Designing a minibinder against a Sel1 repeat protein

The surface covered by this binder lay mainly on the helices near the C-terminal end of its target, a Sel1 repeat family protein from Spirochaetaceae. It offered leucines, a methionine and a tryptophan, bordered by positively charged side chains.

The target sequence was: MVDNNKKKTIFNIIPEEGFIKIPKTGSVVVSSGDRVVLVRKANELMNKKDYNGAKRIYLAIEYSAGLIRLGDYYENNGNTLEALKMYKAAKAQAKLENISKKMADVLRVWLKS

The starting binder, with 63 residues in three helices, was: MSREELAKFISKALGGPNKTAEEALEYALDYAKKNNLSPDETGDLFKEALLEAVDEALEEELQ

Every structure and every effect on binding described here was predicted by computer, and none was measured. A script chose substitutions in the binder, and each candidate was compared with the parent sequence, meaning the best design up to that point.

We began with L6M/L51I/L58F. The binder's L6 rested on target W110, L51 on target S100, and L58 on target K88 and A89. Predicted affinity decreased sharply. M6 still met W110, but I51 only grazed S100, F58 traded K88 for K85, and the binder's L62 left target L59. The bulky ring may have unseated the end of the third helix, though its effect was not isolated.

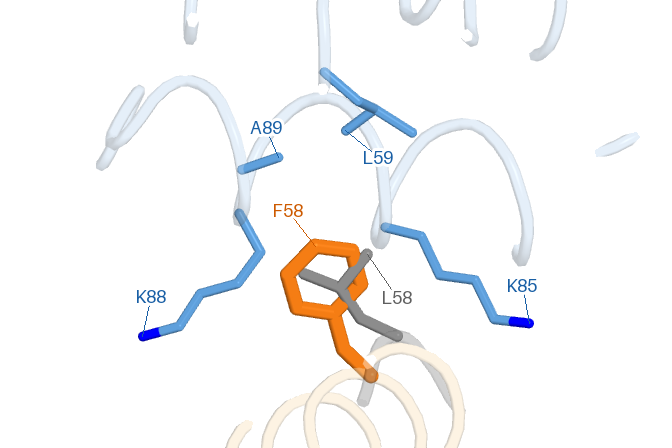
Binder L58F beside target L59, K85, K88 and A89, with the old side chain in gray, the new one in orange and target residues in blue. Throughout, dashed lines are the polar contacts of just the one model drawn; the discussion ignores those that don't recur across predictions.

Next came A21P/A57S. Binder A21 had no stable partner, while A57 lay against target K85. This candidate scored above the starting design and became the parent sequence. In a shifted pose, S57 hydrogen-bonded to K85 and touched target L81, while P21 brushed target T80 and M103. A small hydroxyl plausibly suited the neighboring lysine, although proline might also have helped by stiffening the start of the second helix.

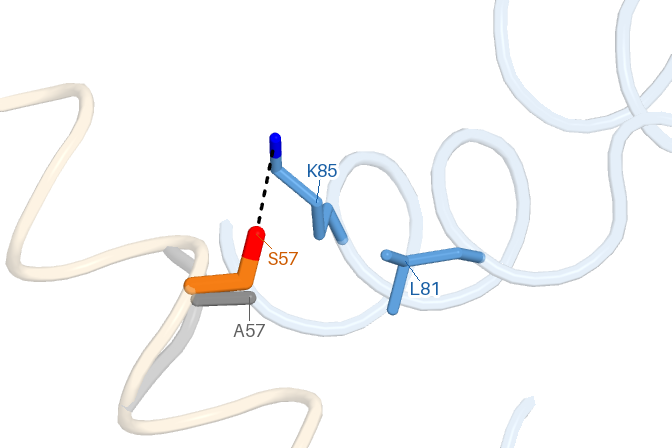
Binder A57S with target L81 and K85.

G43F replaced a glycine that lightly touched target A104 and R108. It was predicted to weaken binding greatly. The phenylalanine reached A104, but the pose moved and the binder's D44 lost its salt bridge to R108. A rigid ring probably fitted poorly where the helices passed so close.

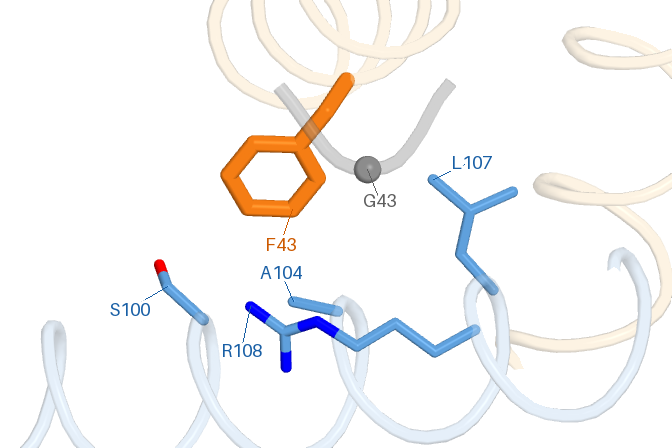
Binder G43F with target S100, A104, L107 and R108.

In V54G/D55P/E61Q, binder V54 had leaned on target L84 and K85, D55 had paired with target K88, and E61 with target K55 and K85. The candidate scored below the parent sequence. It adopted a different pose, with P55 and Q61 making no lasting contact. Glycine and proline both destabilize helices, and the acidic charges were gone too, so several causes were plausible.

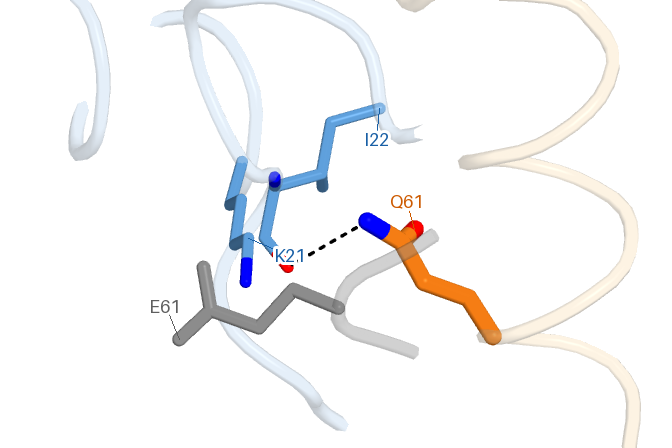
Binder E61Q near target K21 and I22, with the old binder laid onto the new pose.

S38A altered a loop serine at the fringe of target L111. Predicted affinity was essentially unchanged, and the substitution was not kept. Alanine made the same glancing contact, suggesting that the hydroxyl contributed little.

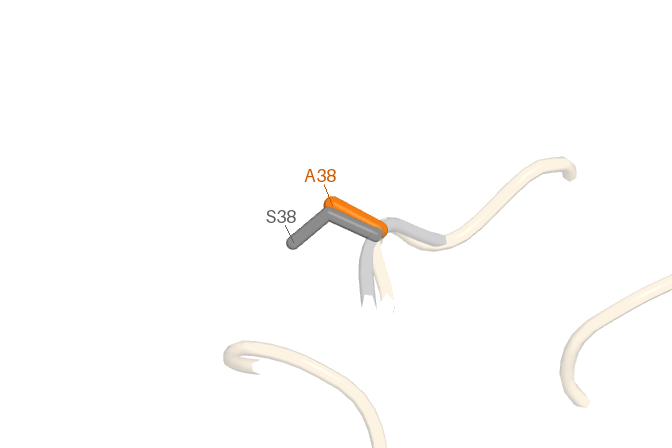
Binder S38A, with no target residue close enough to be drawn.

F46I/E61D changed a phenylalanine lying across target M103 and L107, and the glutamate paired with target K55 and K85. Here predicted affinity fell steeply. D61 preserved the salt bridges, whereas I46 no longer reached L107 and the pose shifted. Suspicion therefore fell on the loss of the broad aromatic ring.

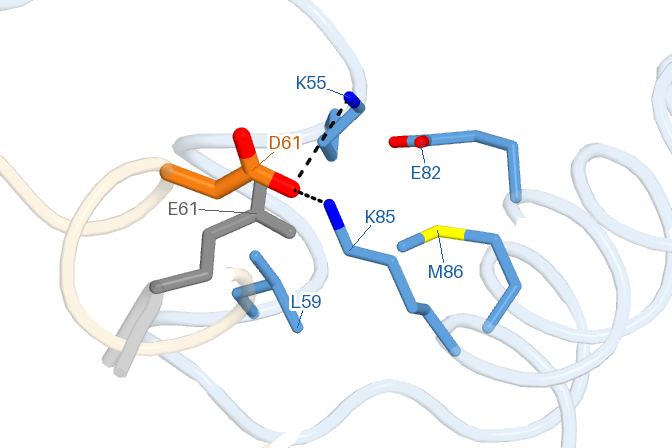
Binder E61D with target K55, L59, E82, K85 and M86.

The next candidate was E26R/T42V/G43Q. Binder E26 touched target W110, T42 sat against target L107 and L111, and G43 skimmed target A104 and R108. It scored level with the parent sequence, which stayed in place. Q43 hydrogen-bonded to target D105, R108 and the backbone of A104, but R26 and V42 loosened their contacts and the binder's D44 salt bridge disappeared. Gains and losses may have cancelled, with flexible, polar glutamine apparently easier to accommodate than phenylalanine.

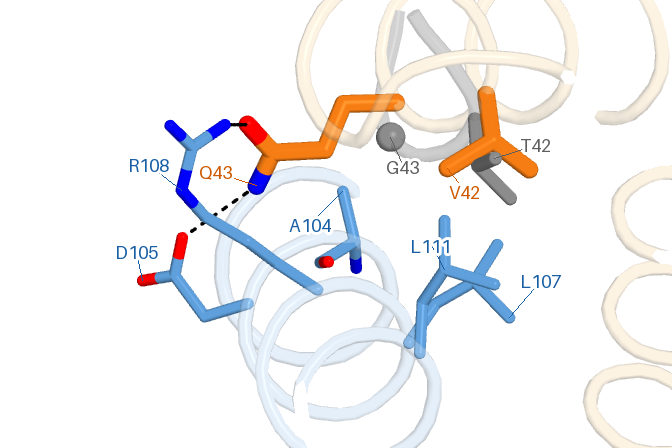
Binder G43Q/T42V with target A104, D105, L107, R108 and L111.

L25Q replaced a leucine nestled among target M103, V106, L107 and W110. The substitution was predicted to strengthen binding and was carried forward. Q25 stayed against W110 and hydrogen-bonded to its backbone and to target S113. In the first helix, binder M1, R3 and E5 picked up target M103, W110 and T80, respectively. The amide probably suited the exposed polar groups at the target's C-terminus, and the rearranged contacts may have added to the benefit.

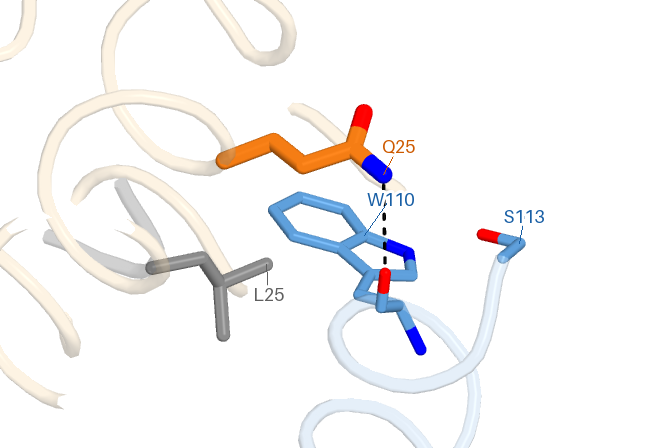
Binder L25Q with target W110 and S113, the old binder laid onto the new pose.

R3V/A24I involved two binder residues near target W110, with R3 lying against it and A24 just reaching it. Predicted affinity decreased. Both replacements contacted the tryptophan, yet the pose shifted, binder F46 left target M103 and A104, and binder E5 lost its hydrogen bond to target T80. Extra hydrophobic contact at the edge seemed to come at the expense of the center.

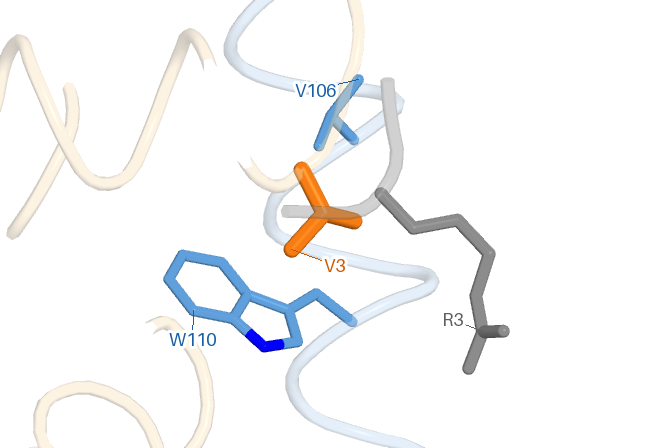
Binder R3V with target V106 and W110.

In E26V/L29Y, binder E26 by then had no steady partner, and L29 rested on target L111. The score held about even, and the pair was not adopted. Both new residues met target W110, and Y29 retained L111. However, the contacts of binder M1, R3 and E5 noted above were lost, perhaps offsetting the gain.

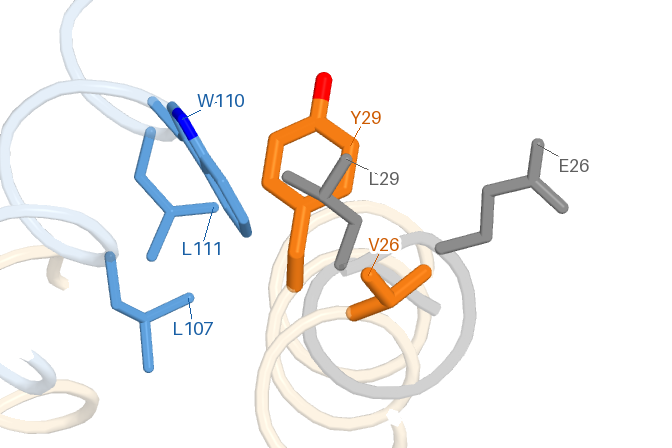
Binder L29Y/E26V with target L107, W110 and L111, the old binder laid onto the new pose.

Then came E5R/L58P/L62M. Binder E5 hydrogen-bonded to target T80, L58 lay along target K85, K88 and A89, and L62 touched target L59. This candidate scored far below the parent sequence. R5 found no partner, P58 kept only a backbone hydrogen bond to K85, and M62 drifted from L59. Proline likely distorted the third helix, though the other substitutions could have contributed.

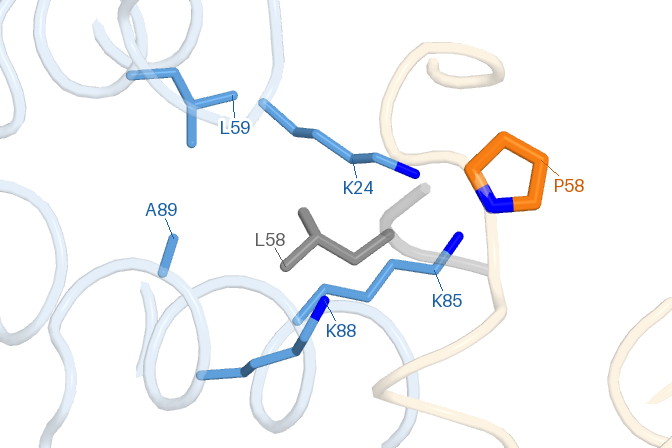
Binder L58P with target K24, L59, K85, K88 and A89.

L29Y was also tried alone, replacing the leucine on target L111. It left predicted affinity about where it was and was set aside. The tyrosine only brushed L111, so its larger ring apparently offered no advantage.

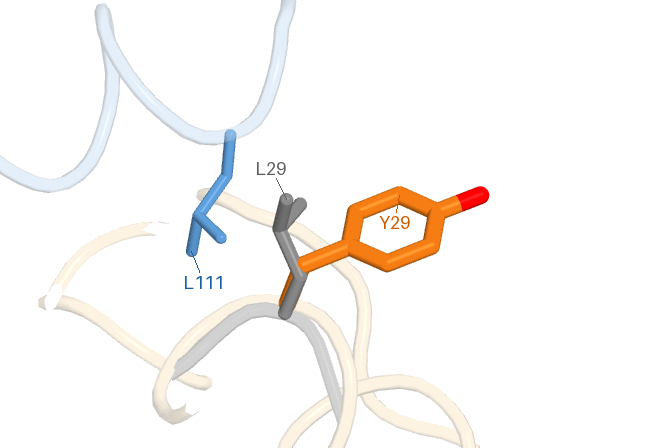
Binder L29Y with target L111.

L6W/G43L/D44N changed a leucine on target V106 and W110, the glycine near target A104, L107 and R108, and the aspartate paired with R108. A large drop in predicted affinity followed. In a shifted pose, W6 moved to target T80, I99, K102 and M103, L43 pressed against the glycine's former neighbors, and N44 lost the salt bridge. Added hydrophobic bulk may have displaced the binder, but no single substitution could be blamed.

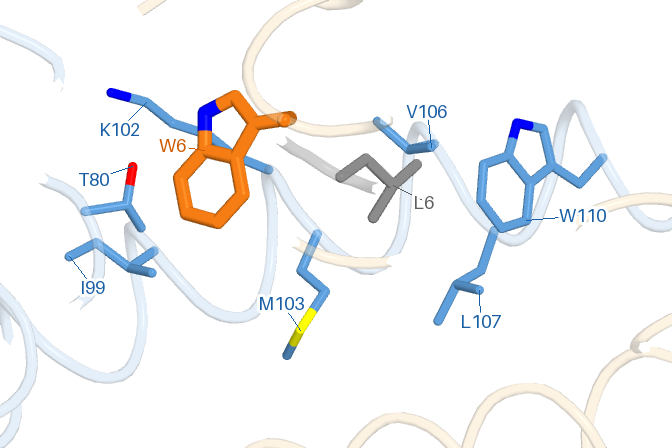
Binder L6W with target T80, I99, K102, M103, V106, L107 and W110.

In K47H/A53V/Q63N, binder K47 had paired with target E97 and touched S100, A53 had no regular contact, and Q63 grazed target K21. Predicted affinity increased, making this the new parent sequence. H47 gave up the salt bridge but hydrogen-bonded to S100 and settled against target K101 and A104, while V53 and N63 had no stable partners. A compact polar ring plausibly fitted this patch better, although histidine was never tested alone.

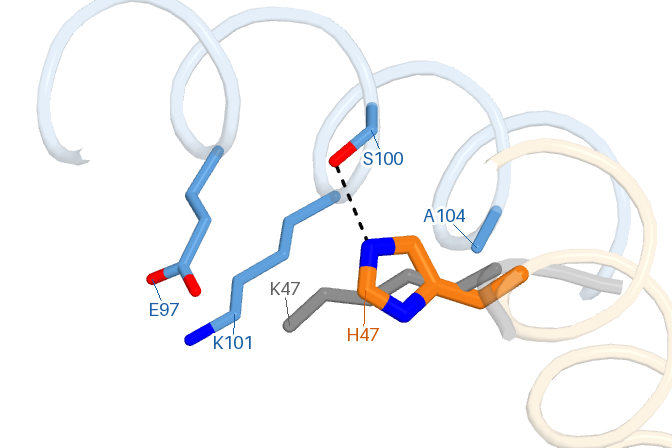
Binder K47H with target E97, S100, K101 and A104.

E26V/L29Y returned on this background, where binder E26 was still unpartnered and L29 still met target L111. This time the pair was predicted to weaken binding. Y29 touched target W110 and L111, but V26 scarcely reached W110, and binder M1, R3 and E5 again lost contacts. The poorer valine contact may have left those losses uncompensated.

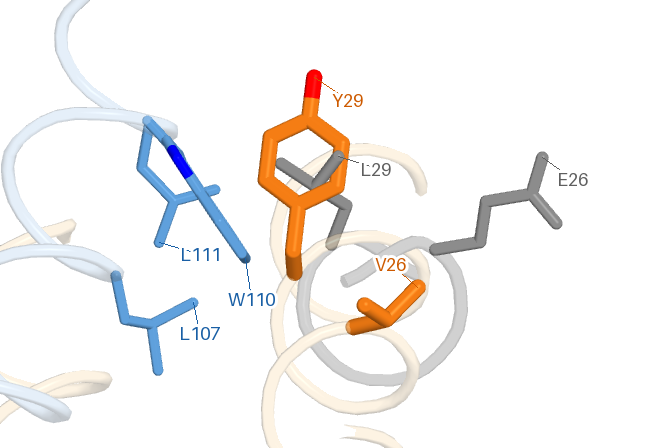
Binder L29Y/E26V with target L107, W110 and L111, the old binder laid onto the new pose.

L29Y by itself again replaced the leucine beside target L111. It scored on a par with the parent sequence and was not retained. Y29 maintained that contact, which suggested that the preceding decline depended on E26V, alone or together with the tyrosine.

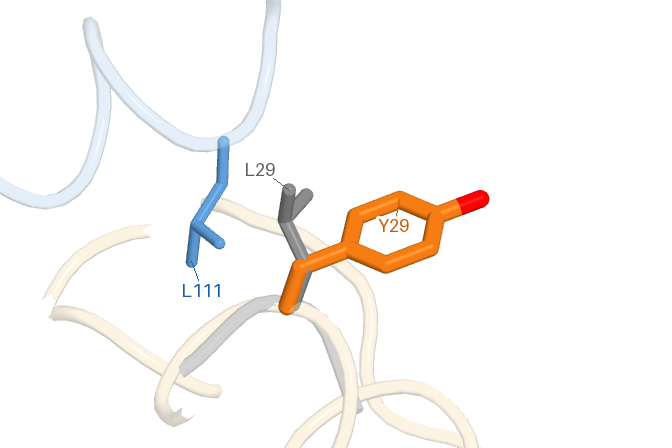
Binder L29Y next to target L111.

E61D shortened the glutamate that touched target L59 and paired with target K55 and K85, close to the like charge of target E82. No appreciable change in binding was predicted, so the parent sequence stood. D61 lost L59 but kept the salt bridges, implying that charge mattered more than length. This also pointed to F46I as the cause of the earlier F46I/E61D decline, albeit on a different background.

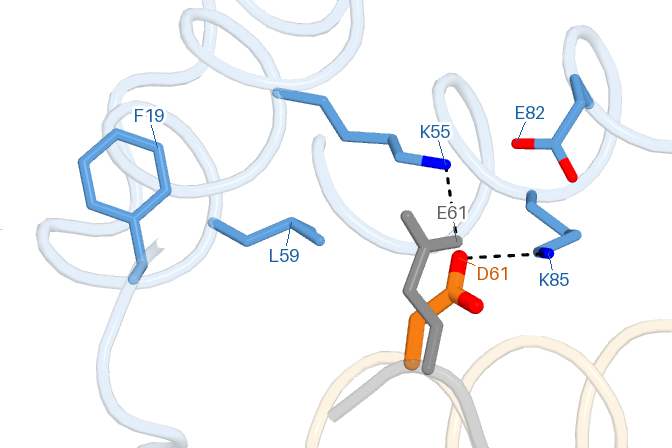
Binder E61D with target F19, K55, L59, E82 and K85.

The best design overall carried A21P/L25Q/K47H/A53V/A57S/Q63N. It scored far above the starting binder, and its interface was predicted with confidence.

Its sequence was: MSREELAKFISKALGGPNKTPEEAQEYALDYAKKNNLSPDETGDLFHEALLEVVDESLEEELN

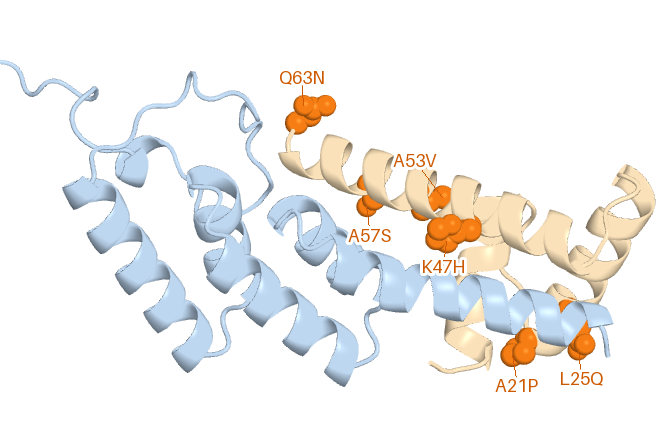
The final complex, with the target in pale blue, the binder in pale orange and side chains that differ from the start as orange spheres.

Taken together, the predictions favored a hydrophobic center, with binder F46 on target M103, A104 and L107, supported by F9, L50 and V54, and with L58 and L62 seating the end of the third helix. Around it they favored acids at binder positions 40, 44, 55 and 61, facing the target's lysines and arginine, with either acid accepted at 61. They also favored well-placed hydrogen bonds, from binder Q25 to the backbone of target W110 and, less certainly, from H47 to target S100 and S57 to target K85. Binder positions 29 and 38 tolerated the changes tried. The predictions argued against a large hydrophobic residue at binder position 43 or a smaller side chain at 46 and, more tentatively, against proline or glycine late in the third helix and extra hydrophobic contact with target W110 that cost contacts elsewhere.